# Mutating an antibody against a bacterial nucleotidyltransferase domain-containing protein

Target sequence: MEDKRKYLPEIVKNIRQTDPYKIILFGSYAGDSFTEESDLDLLVVLDSLGIAKNYDEKMRNKMLVRRKIYNLSKRIPIDLLVYTRGEYDIVLKSENSFCNEIKKTGKLLYEKTDRNENIRGYLAN

Starting antibody Fv, numbered sequentially along each chain: VH: QVQLVQSGAEVRKPGASVKVSCKASGDTSSYSEVSWVRQAPGQGLEWMGGIFLASGTANYAQAFQGRVTITANESTSTAYMELSSLRSEDTAIYYCARDEAYYDELVYWGAGTLVTVSS VL: DIQMTQSPSTLSASIGDRVTITCRASEGIGSYLAWYQQKPGKAPKLLIYKASNLESGAPSRFSGSGSGTDFTLTISSLQPDDFATYYCQQTFDTVDTFGGGTKLEIK

In silico complex, binder last:
């Protein structure tokens, strides 16, 4: 069974050209519970404090990131989630199952600042 | 520990091509990029290109675009750099170097391969 | 390709001096800059990563600073082992580039 995490260094290098705030691996590859059918699940937090105002803006944000990994995504299944920092902060406060997954097993692959922004209750590691 | 072993010194005439190999040992990761960096006598470091072993995707510095080809064999942890249409100013030591995953900095360096281009 | 301009090209200094070397990128590279030390006949050695983080085993007298386009390598009190050539490298782009180097010589 192929461990698709071997593509992560290249994926991260391409995505960070969008100047994001964070890139987070989640899902089965972050929890080390993947199967042959598992996608690489990535959360990209853009360095924008606002919240997408409408569908067009949210899609534009997603396409900004997707363009950087287009060729790789033809070869390996990547499930891409894109939030602004404002949207990310809301998600972290929600305590839903996704937030709990990010806190429990999420792996920080990239952070724009080297300073530890200690936001209580999320992202171990 | 990762150790990078490069192929031996080469002598070529102008207009020829040369292919240098770089084999990693002790490396448990195919997550890294292998870079090729050259240094002419008395000169600075010049990044030529790099390849991600997992995907085979290569990127090249503009100065070498069209003359350099970088390939890899993931199963043997070996990268190759081929430079064509050689000129005397291509006389240099050619290094391979690798990062550790997510660092992007060149932590591991080969000993270098001297390529001499003379008529 | 992102151009890296390093200065000075040659620097003469005495043991115990505080030494600074600068590197400027042609466009913003965040903190994705590395510093390397190279001695004659040897491969380069990583010294500083992500602009300001000291590589394991490197002497604490070395420090890096800067972000965006302007970066500095500082040696707080020069030692005999520090006479070498220093290179910066941007690692932000998929195409990397090195600065031209700074040769640090004994005065």
């Amino acid at each position: 069974m192929e461990d698709k995490r071997k593509y992560l260094p290249e994926i991260v290098k391409n995505i960070r050209q969008t100047d994001p705030y964070k890139i987070i691996l989640f899902g089965s590859y972050a929890g080390d519970s993947f199967t042959e059918e598992s996608d690489l699940d990535l959360l990209v937090v853009l360095d924008s404090l606002g919240i997408a105002k409408n569908y067009d803006e949210k899609m534009r944000n997603k396409m900004l990131v997707r363009r950087k990994i287009y060729n790789l995504s033809k070869r390996i299944p990547i499930d891409l989630l894109v939030y602004t920092r404002g949207e990310y902060d809301i998600v972290l406060k929600s305590e839903n199952s996704f937030c709990n997954e990010i806190k429990k097993t999420g792996k920080l692959l990239y952070e724009k600042t080297d300073r530890n922004e200690n936001i209580r209750g999320y992202l171990a590691n | 520990q990762v150790q990078l072993v490069q192929s031996g010194a080469e002598v070529r005439k102008p207009g020829a091509s040369v292919k240098v190999s770089c084999k990693a040992s002790g490396d448990t990761s195919s997550y890294s990029e292998v870079s090729w960096v050259r240094q002419a006598p008395g000169q600075g470091l010049e990044w030529m290109g790099g390849i991600f072993l997992a995907s085979g995707t290569a990127n090249y510095a503009q100065a070498f675009q069209g003359r350099v080809t970088i390939t890899a064999n993931e199963s043997t942890s070996t990268a190759y750099m081929e430079l064509s249409s050689l000129r005397s100013e291509d006389t240099a030591i050619y290094y391979c170097a690798r990062d550790e995953a997510y660092y992007d900095e060149l932590v591991y360096w080969g000993a270098g391969t001297l390529v001499t281009v003379s008529s | 390709d992102i151009q890296m301009t390093q200065s000075p090209s040659t620097l003469s200094a005495s043991i115990g001096d505080r030494v600074t070397i600068t590197c400027r990128a042609s466009e913003g590279i965040g903190s994705y800059l590395a510093w390397y030390q190279q001695k004659p006949g040897k491969a380069p050695k990583l010294l500083i990563y992500k602009a300001s983080n000291l590589e394991s085993g490197a002497p604490s007298r070395f420090s890096g600073s800067g972000s965006g386009t302007d970066f500095t390598l500082t040696i707080s009190s020069l030692q005999p082992d520090d006479f070498a050539t220093y290179y910066c490298q941007q690692t932000f782009d998929t195409v990397d580039t090195f600065g031209g180097g700074t040769k640090l010589e004994i005065k």

All structures and binding outcomes here are computational predictions, and none has been measured.

## Heavy-chain Y103N + light-chain F92Y

What follows from shrinking one CDR3 aromatic and adding a hydroxyl to another? Predicted binding is stronger, and this candidate becomes the parent, the design to beat. Heavy-chain Tyr103 had no consistent contact, whereas Asn103 rests against target Arg120. Light-chain position 92 trades contact with target Gln17 for a backbone hydrogen bond to Arg16. Heavy-chain Glu100 and light-chain Tyr49 also reach Arg120, the former through a salt bridge. Engaging this arginine may explain the gain, though neither mutation is tested alone.

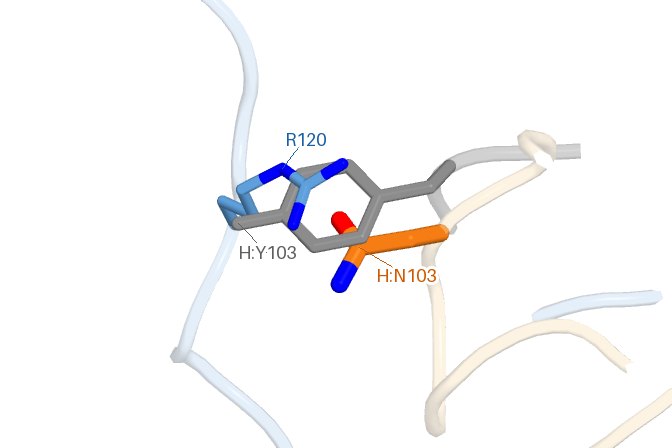
Heavy-chain Y103N beside target Arg120, with the old side chain gray, the new one orange and target residues blue. In every panel, a dashed line is a polar contact in that particular model; only those that persist from model to model count as bonds in the text.

## Heavy-chain T57S + N103E

How do a smaller alcohol in CDR-H2 and another acid in CDR-H3 fare? The prediction is essentially unchanged, so the parent stays. Ser57 keeps threonine's hydrogen bond to target Glu10 and adds one to Arg75. Glu103 still touches target Arg120 and bonds to the Gly121 backbone, but heavy-chain Glu100 loses its salt bridge, perhaps cancelling the gains.

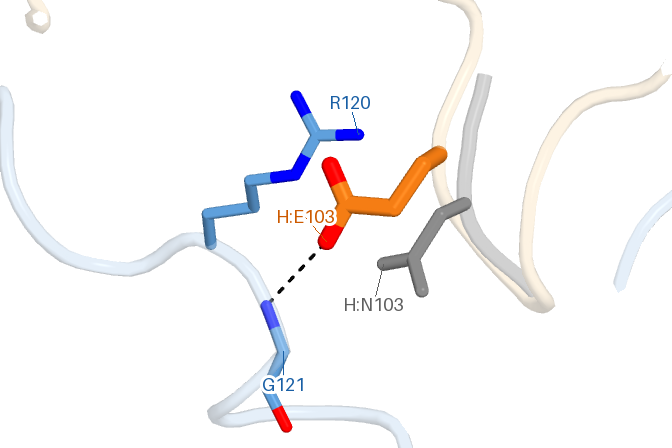
Heavy-chain N103E with target Arg120 and Gly121.

## Heavy-chain D104S + light-chain Y32F

What if a charge and a ring hydroxyl both go? The modelled interface improves, making this the new parent. Heavy-chain Ser104 replaces aspartate's salt bridge to target Arg16 with a hydrogen bond. Light-chain Phe32 lies against target Arg16 and Tyr110 as tyrosine did, and heavy-chain Glu100 gains close contact with Arg120. Burying fewer strongly polar groups may cost less in lost hydration, but the credit belongs to the pair.

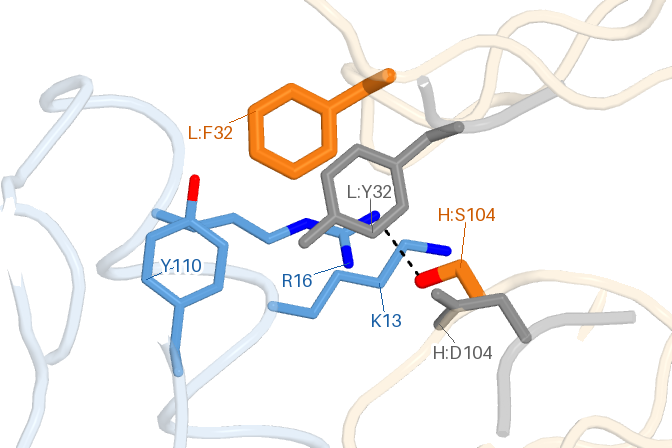
Light-chain Y32F and heavy-chain D104S with target Lys13, Arg16 and Tyr110.

## Heavy-chain Y31F + S55T

Do conservative mutations in CDR-H1 and CDR-H2 matter? This candidate comes out behind in the prediction and is dropped. Tyr31 touched target Arg5, Lys6 and Leu123, while Phe31 touches Lys6 and Pro9. Thr55 keeps serine's hydrogen bonds to target Glu10 and Arg75 and adds packing. Heavy-chain Glu105 loses a salt bridge to target Arg120. The lost contacts may outweigh the new ones.

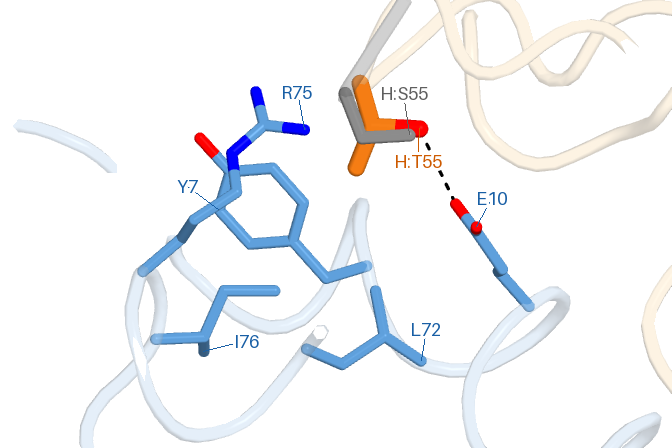
Heavy-chain S55T with target Tyr7, Glu10, Leu72, Arg75 and Ile76.

## Light-chain D96E

Does lengthening this CDR-L3 acid make a difference? Predicted binding holds level, and the parent is kept. Either residue forms a salt bridge with target Lys13, whose flexible side chain can probably accommodate both lengths.

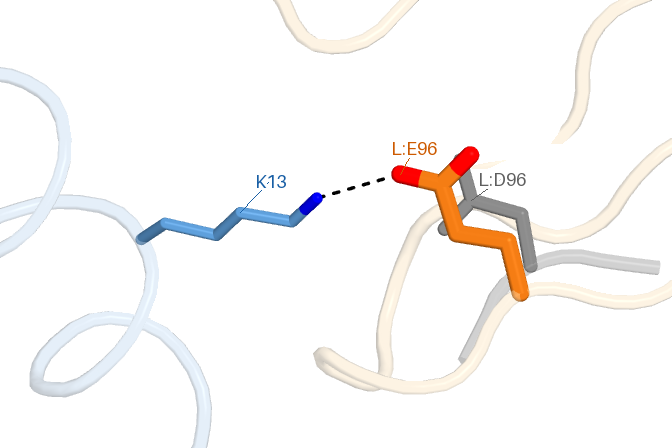
Light-chain D96E with target Lys13.

## Heavy-chain F52S

Can serine stand in for a CDR-H2 ring? The mutation is expected to reduce affinity and is set aside. Phe52 lay across target Glu10 and Lys13, whereas Ser52 only hydrogen-bonds to Glu10. The antibody shifts: heavy-chain Ser104 gains a hydrogen bond to Lys13, but heavy-chain Glu33 loses its salt bridge there and Thr57 its bond to Glu10. The ring seems to brace these neighbours.

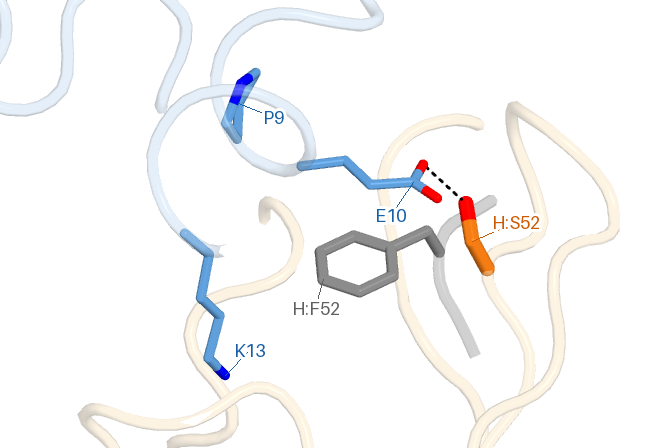
Heavy-chain F52S with target Pro9, Glu10 and Lys13.

## Heavy-chain Y102F

What does removing this CDR-H3 hydroxyl do? The candidate outperforms the parent in silico and replaces it. Phe102 gives up contact with target Tyr122 but stays among Leu8, Pro9, Val12, Leu109, Ile119 and Leu123. Such a nonpolar pocket probably offers a hydroxyl little in return for shedding water. Elsewhere, heavy-chain Ser29 gains a hydrogen bond to the target Leu123 backbone, while Ser55 loses one to target Arg75.

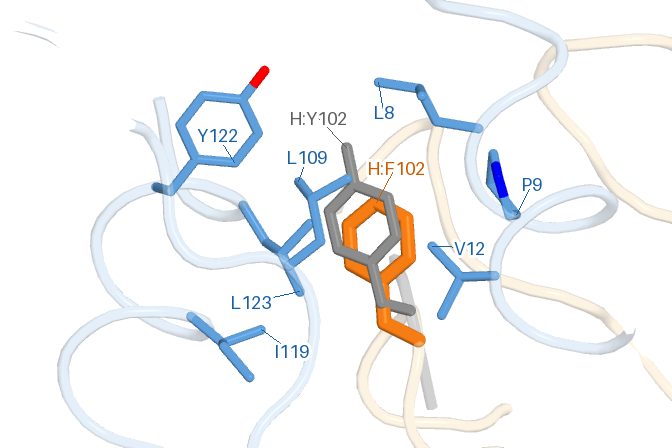
Heavy-chain Y102F among target Leu8, Pro9, Val12, Leu109, Ile119, Tyr122 and Leu123.

## Heavy-chain A54T + light-chain D96Y

How does the design respond to larger, hydroxyl-bearing residues here? Predicted binding is weaker, so the parent remains. Heavy-chain Thr54 keeps alanine's contact with target Lys6 and adds a hydrogen bond to its backbone. Light-chain Tyr96 touches and hydrogen-bonds to target Lys13, but the salt bridge is gone, as is heavy-chain Ser29's bond to Leu123. Losing the charge pair is a plausible, unconfirmed cause.

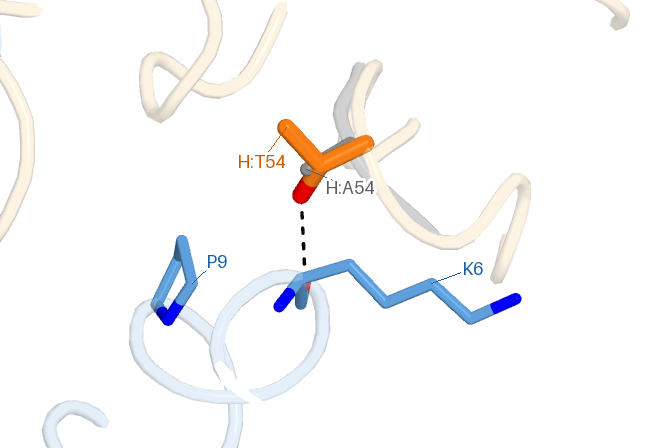
Heavy-chain A54T with target Lys6 and Pro9.

## Heavy-chain Y31S + F52L

What happens when serine and leucine replace aromatic rings? The modelled interface deteriorates sharply, and the pair is discarded. Tyr31 had covered target Arg5, Pro9 and Leu123, and Phe52 covered Pro9, Glu10 and Lys13. The candidate cannot be placed reliably, so its contacts are unknown, but it may lack the surface to seat against this helix.

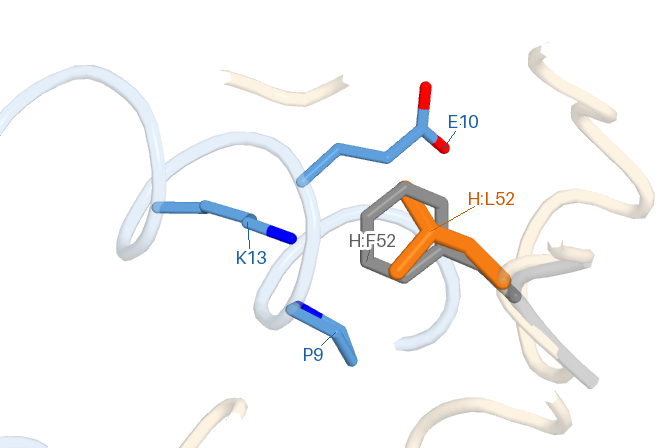
Heavy-chain F52L laid onto the parent's pose, with target Pro9, Glu10 and Lys13.

## Heavy-chain S55N + light-chain F32H

Where do an amide and an imidazole leave the design? They leave it about even in the prediction, and are not carried forward. Heavy-chain Asn55 reproduces serine's contacts with target Lys6, Tyr7 and Glu10. Light-chain His32 loses target Tyr110 but hydrogen-bonds to the Arg16 backbone, and light-chain Lys50 takes up contact with Tyr110. Heavy-chain Glu100 comes near the like-charged target Glu117. Gains and losses appear to balance.

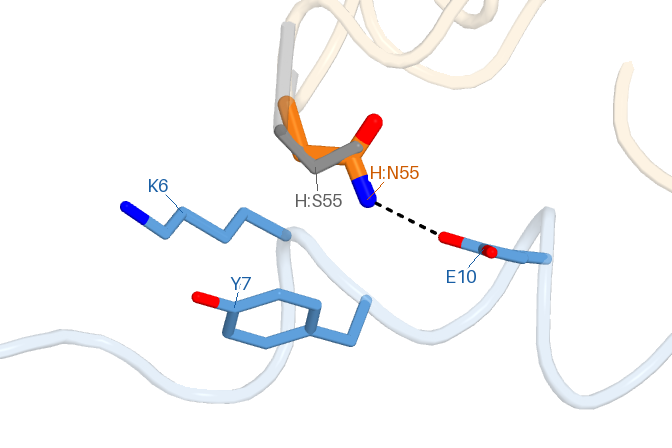
Heavy-chain S55N with target Lys6, Tyr7 and Glu10.

## Heavy-chain F102I

Is one hydrophobic side chain as good as another here? Isoleucine underperforms by a wide margin in silico, so phenylalanine stays. Ile102 keeps target Pro9, Val12 and Ile119 and meets Asn116, but loses Leu8, Leu109 and Leu123. A short, branched side chain apparently cannot fill the pocket as the ring does.

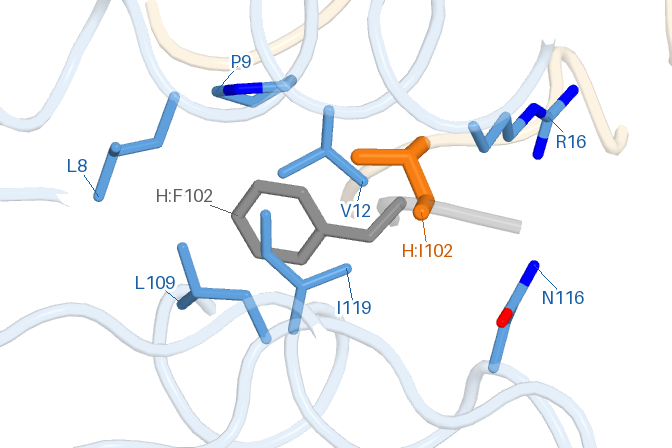
Heavy-chain F102I with target Leu8, Pro9, Val12, Arg16, Leu109, Asn116 and Ile119.

## Heavy-chain A54Q + S55Y

What comes of enlarging neighbouring CDR-H2 residues? Predicted binding is far weaker, and the parent stands. Ala54 touched target Lys6, while Ser55 sat against Lys6 and Tyr7 and bonded to Glu10. No trustworthy placement emerges for the candidate. Crowding against the helix is a reasonable guess.

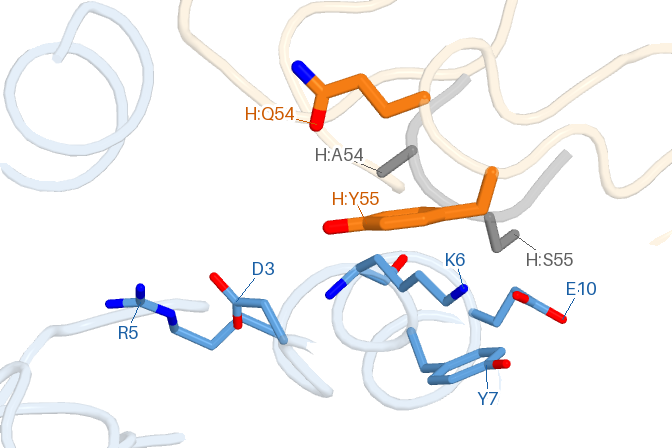
Heavy-chain A54Q + S55Y laid onto the parent's pose, with target Asp3, Arg5, Lys6, Tyr7 and Glu10.

## Heavy-chain Y31W + F102H

How do different rings perform at these positions? Together they are expected to reduce affinity, and neither is kept. Trp31 retains target Leu123 but exchanges Arg5 and Pro9 for Lys6. His102 gains a backbone hydrogen bond to target Arg16 while losing Leu8, Leu109 and Leu123. A smaller, polar ring probably suits the pocket poorly, though either mutation could be responsible.

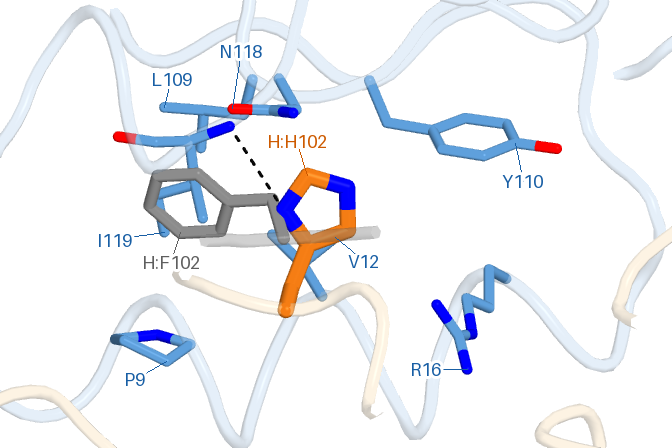
Heavy-chain F102H with target Pro9, Val12, Arg16, Leu109, Tyr110, Asn118 and Ile119.

## Heavy-chain T57V

What if a methyl replaces this threonine's hydroxyl? The prediction hardly moves, and the parent is retained. Thr57 hydrogen-bonded to target Glu10, which Val57 only grazes, and heavy-chain Ser55 loses its bond to Glu10 too. These bonds seem to add little, perhaps because water serves the glutamate equally well.

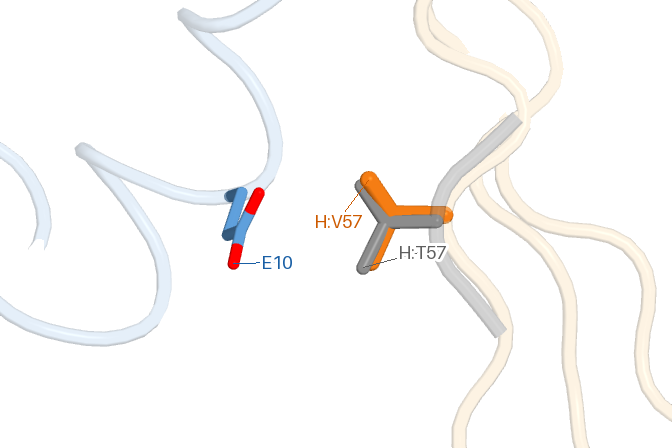
Heavy-chain T57V with target Glu10.

## Heavy-chain Y31W

How does tryptophan do alone? It comes out behind in the prediction, so tyrosine stays. Trp31 keeps target Arg5 and Pro9 and gains Lys6, but loses Leu123. The antibody moves, and although heavy-chain Glu74 gains a salt bridge to Lys6, heavy-chain Phe52 leaves Pro9 and Lys13. The larger ring may disturb the surrounding fit.

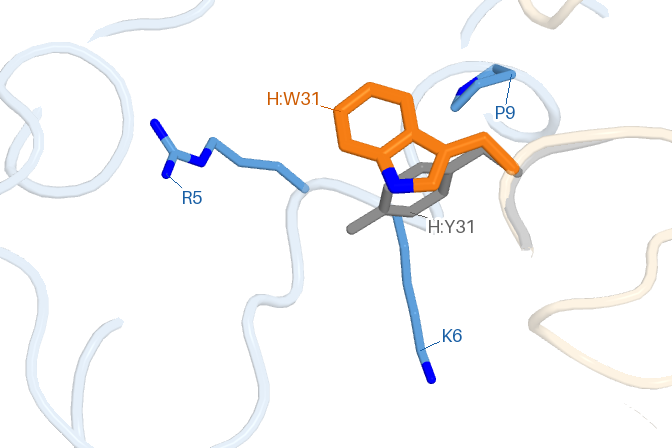
Heavy-chain Y31W with target Arg5, Lys6 and Pro9, the parent laid onto the new pose.

## Light-chain Y49K

What does a positive charge do at this framework position? The modelled interface deteriorates, and the mutation is dropped. Tyr49 hydrogen-bonded to target Asp114. Lysine could in principle pair with that acid, yet it finds no lasting contact, and heavy-chain Ser29 and Tyr31 lose target Leu123. The stiffer tyrosine may hold its donor in place better.

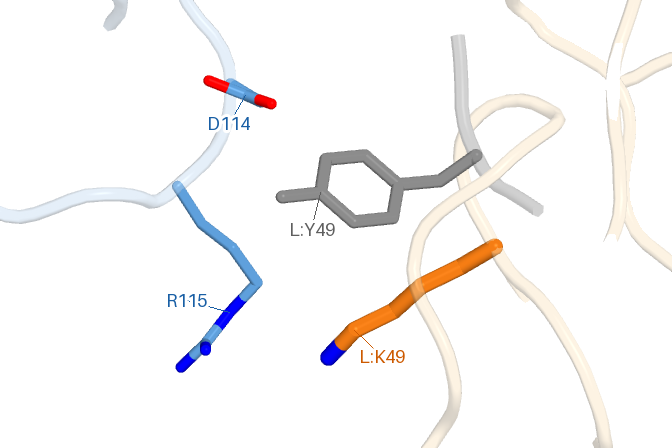
Light-chain Y49K with target Asp114 and Arg115.

## Heavy-chain Y31H + light-chain T94V

How do histidine in CDR-H1 and valine in CDR-L3 combine? They are expected to reduce affinity greatly, and are not adopted. Heavy-chain His31 has no consistent contact, forfeiting target Arg5, Pro9 and Leu123. Light-chain Thr94 rested on target Lys13, whereas Val94 merely brushes Lys13, Asn14 and Gln17. Both sites loosen, so both may contribute.

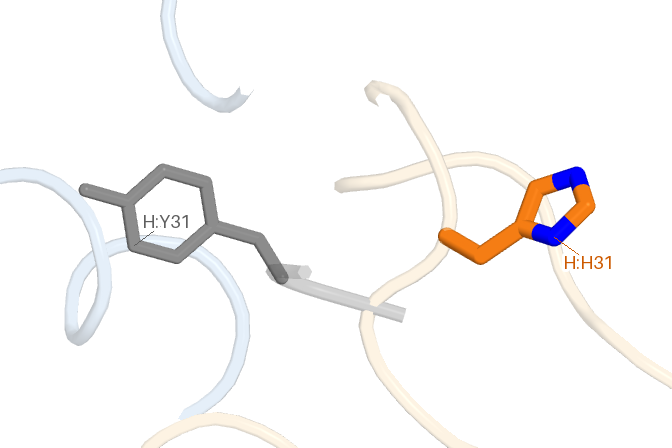
Heavy-chain Y31H, with the parent laid onto the new pose and no target residue near enough to draw.

## What this target wants from a binder

The best design carries heavy-chain Y102F + Y103N + D104S and light-chain Y32F + F92Y. Its interface is confidently modelled, and predicted binding is far stronger than at the start.

Final sequence: VH: QVQLVQSGAEVRKPGASVKVSCKASGDTSSYSEVSWVRQAPGQGLEWMGGIFLASGTANYAQAFQGRVTITANESTSTAYMELSSLRSEDTAIYYCARDEAFNSELVYWGAGTLVTVSS VL: DIQMTQSPSTLSASIGDRVTITCRASEGIGSFLAWYQQKPGKAPKLLIYKASNLESGAPSRFSGSGSGTDFTLTISSLQPDDFATYYCQQTYDTVDTFGGGTKLEIK

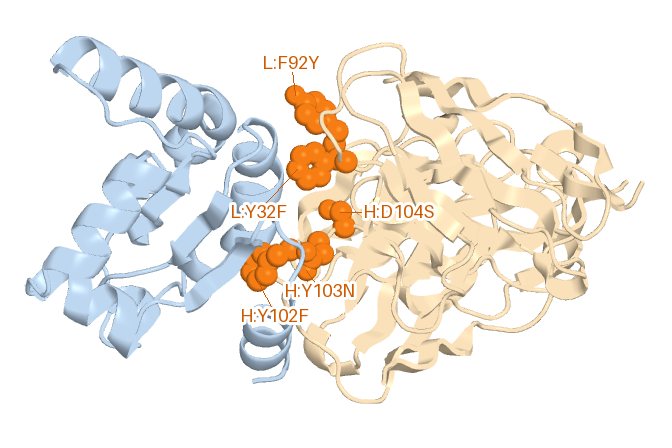
The final complex, with the target pale blue, the antibody pale orange and the mutated side chains as orange spheres.

The predictions favor aromatic rings along the target helix that runs from Arg5 to Gln17. Heavy-chain Phe102 fills the nonpolar pocket between that helix, Leu109, Ile119 and Leu123. Heavy-chain Tyr31 bridges target Arg5, Pro9 and Leu123, and heavy-chain Phe52 covers Pro9, Glu10 and Lys13.

Around these rings, the favored design offers acids to target Lys13 (heavy-chain Glu33, and aspartate or glutamate at light-chain 96) and Arg120 (heavy-chain Glu100), and light-chain Tyr49 to target Asp114. Small neutral polar residues at heavy-chain 103 and 104 and light-chain Phe32 and Tyr92 are also favored, though only tested in pairs. Heavy-chain 57 is tolerant.

The predictions argue against isoleucine at heavy-chain 102, serine at 52, tryptophan at 31 and lysine at light-chain 49. Every other candidate that replaces heavy-chain Tyr31 also falls behind, as does enlarging heavy-chain 54 and 55 together. An added hydrogen bond does not appear to repay the loss of a well-fitted ring.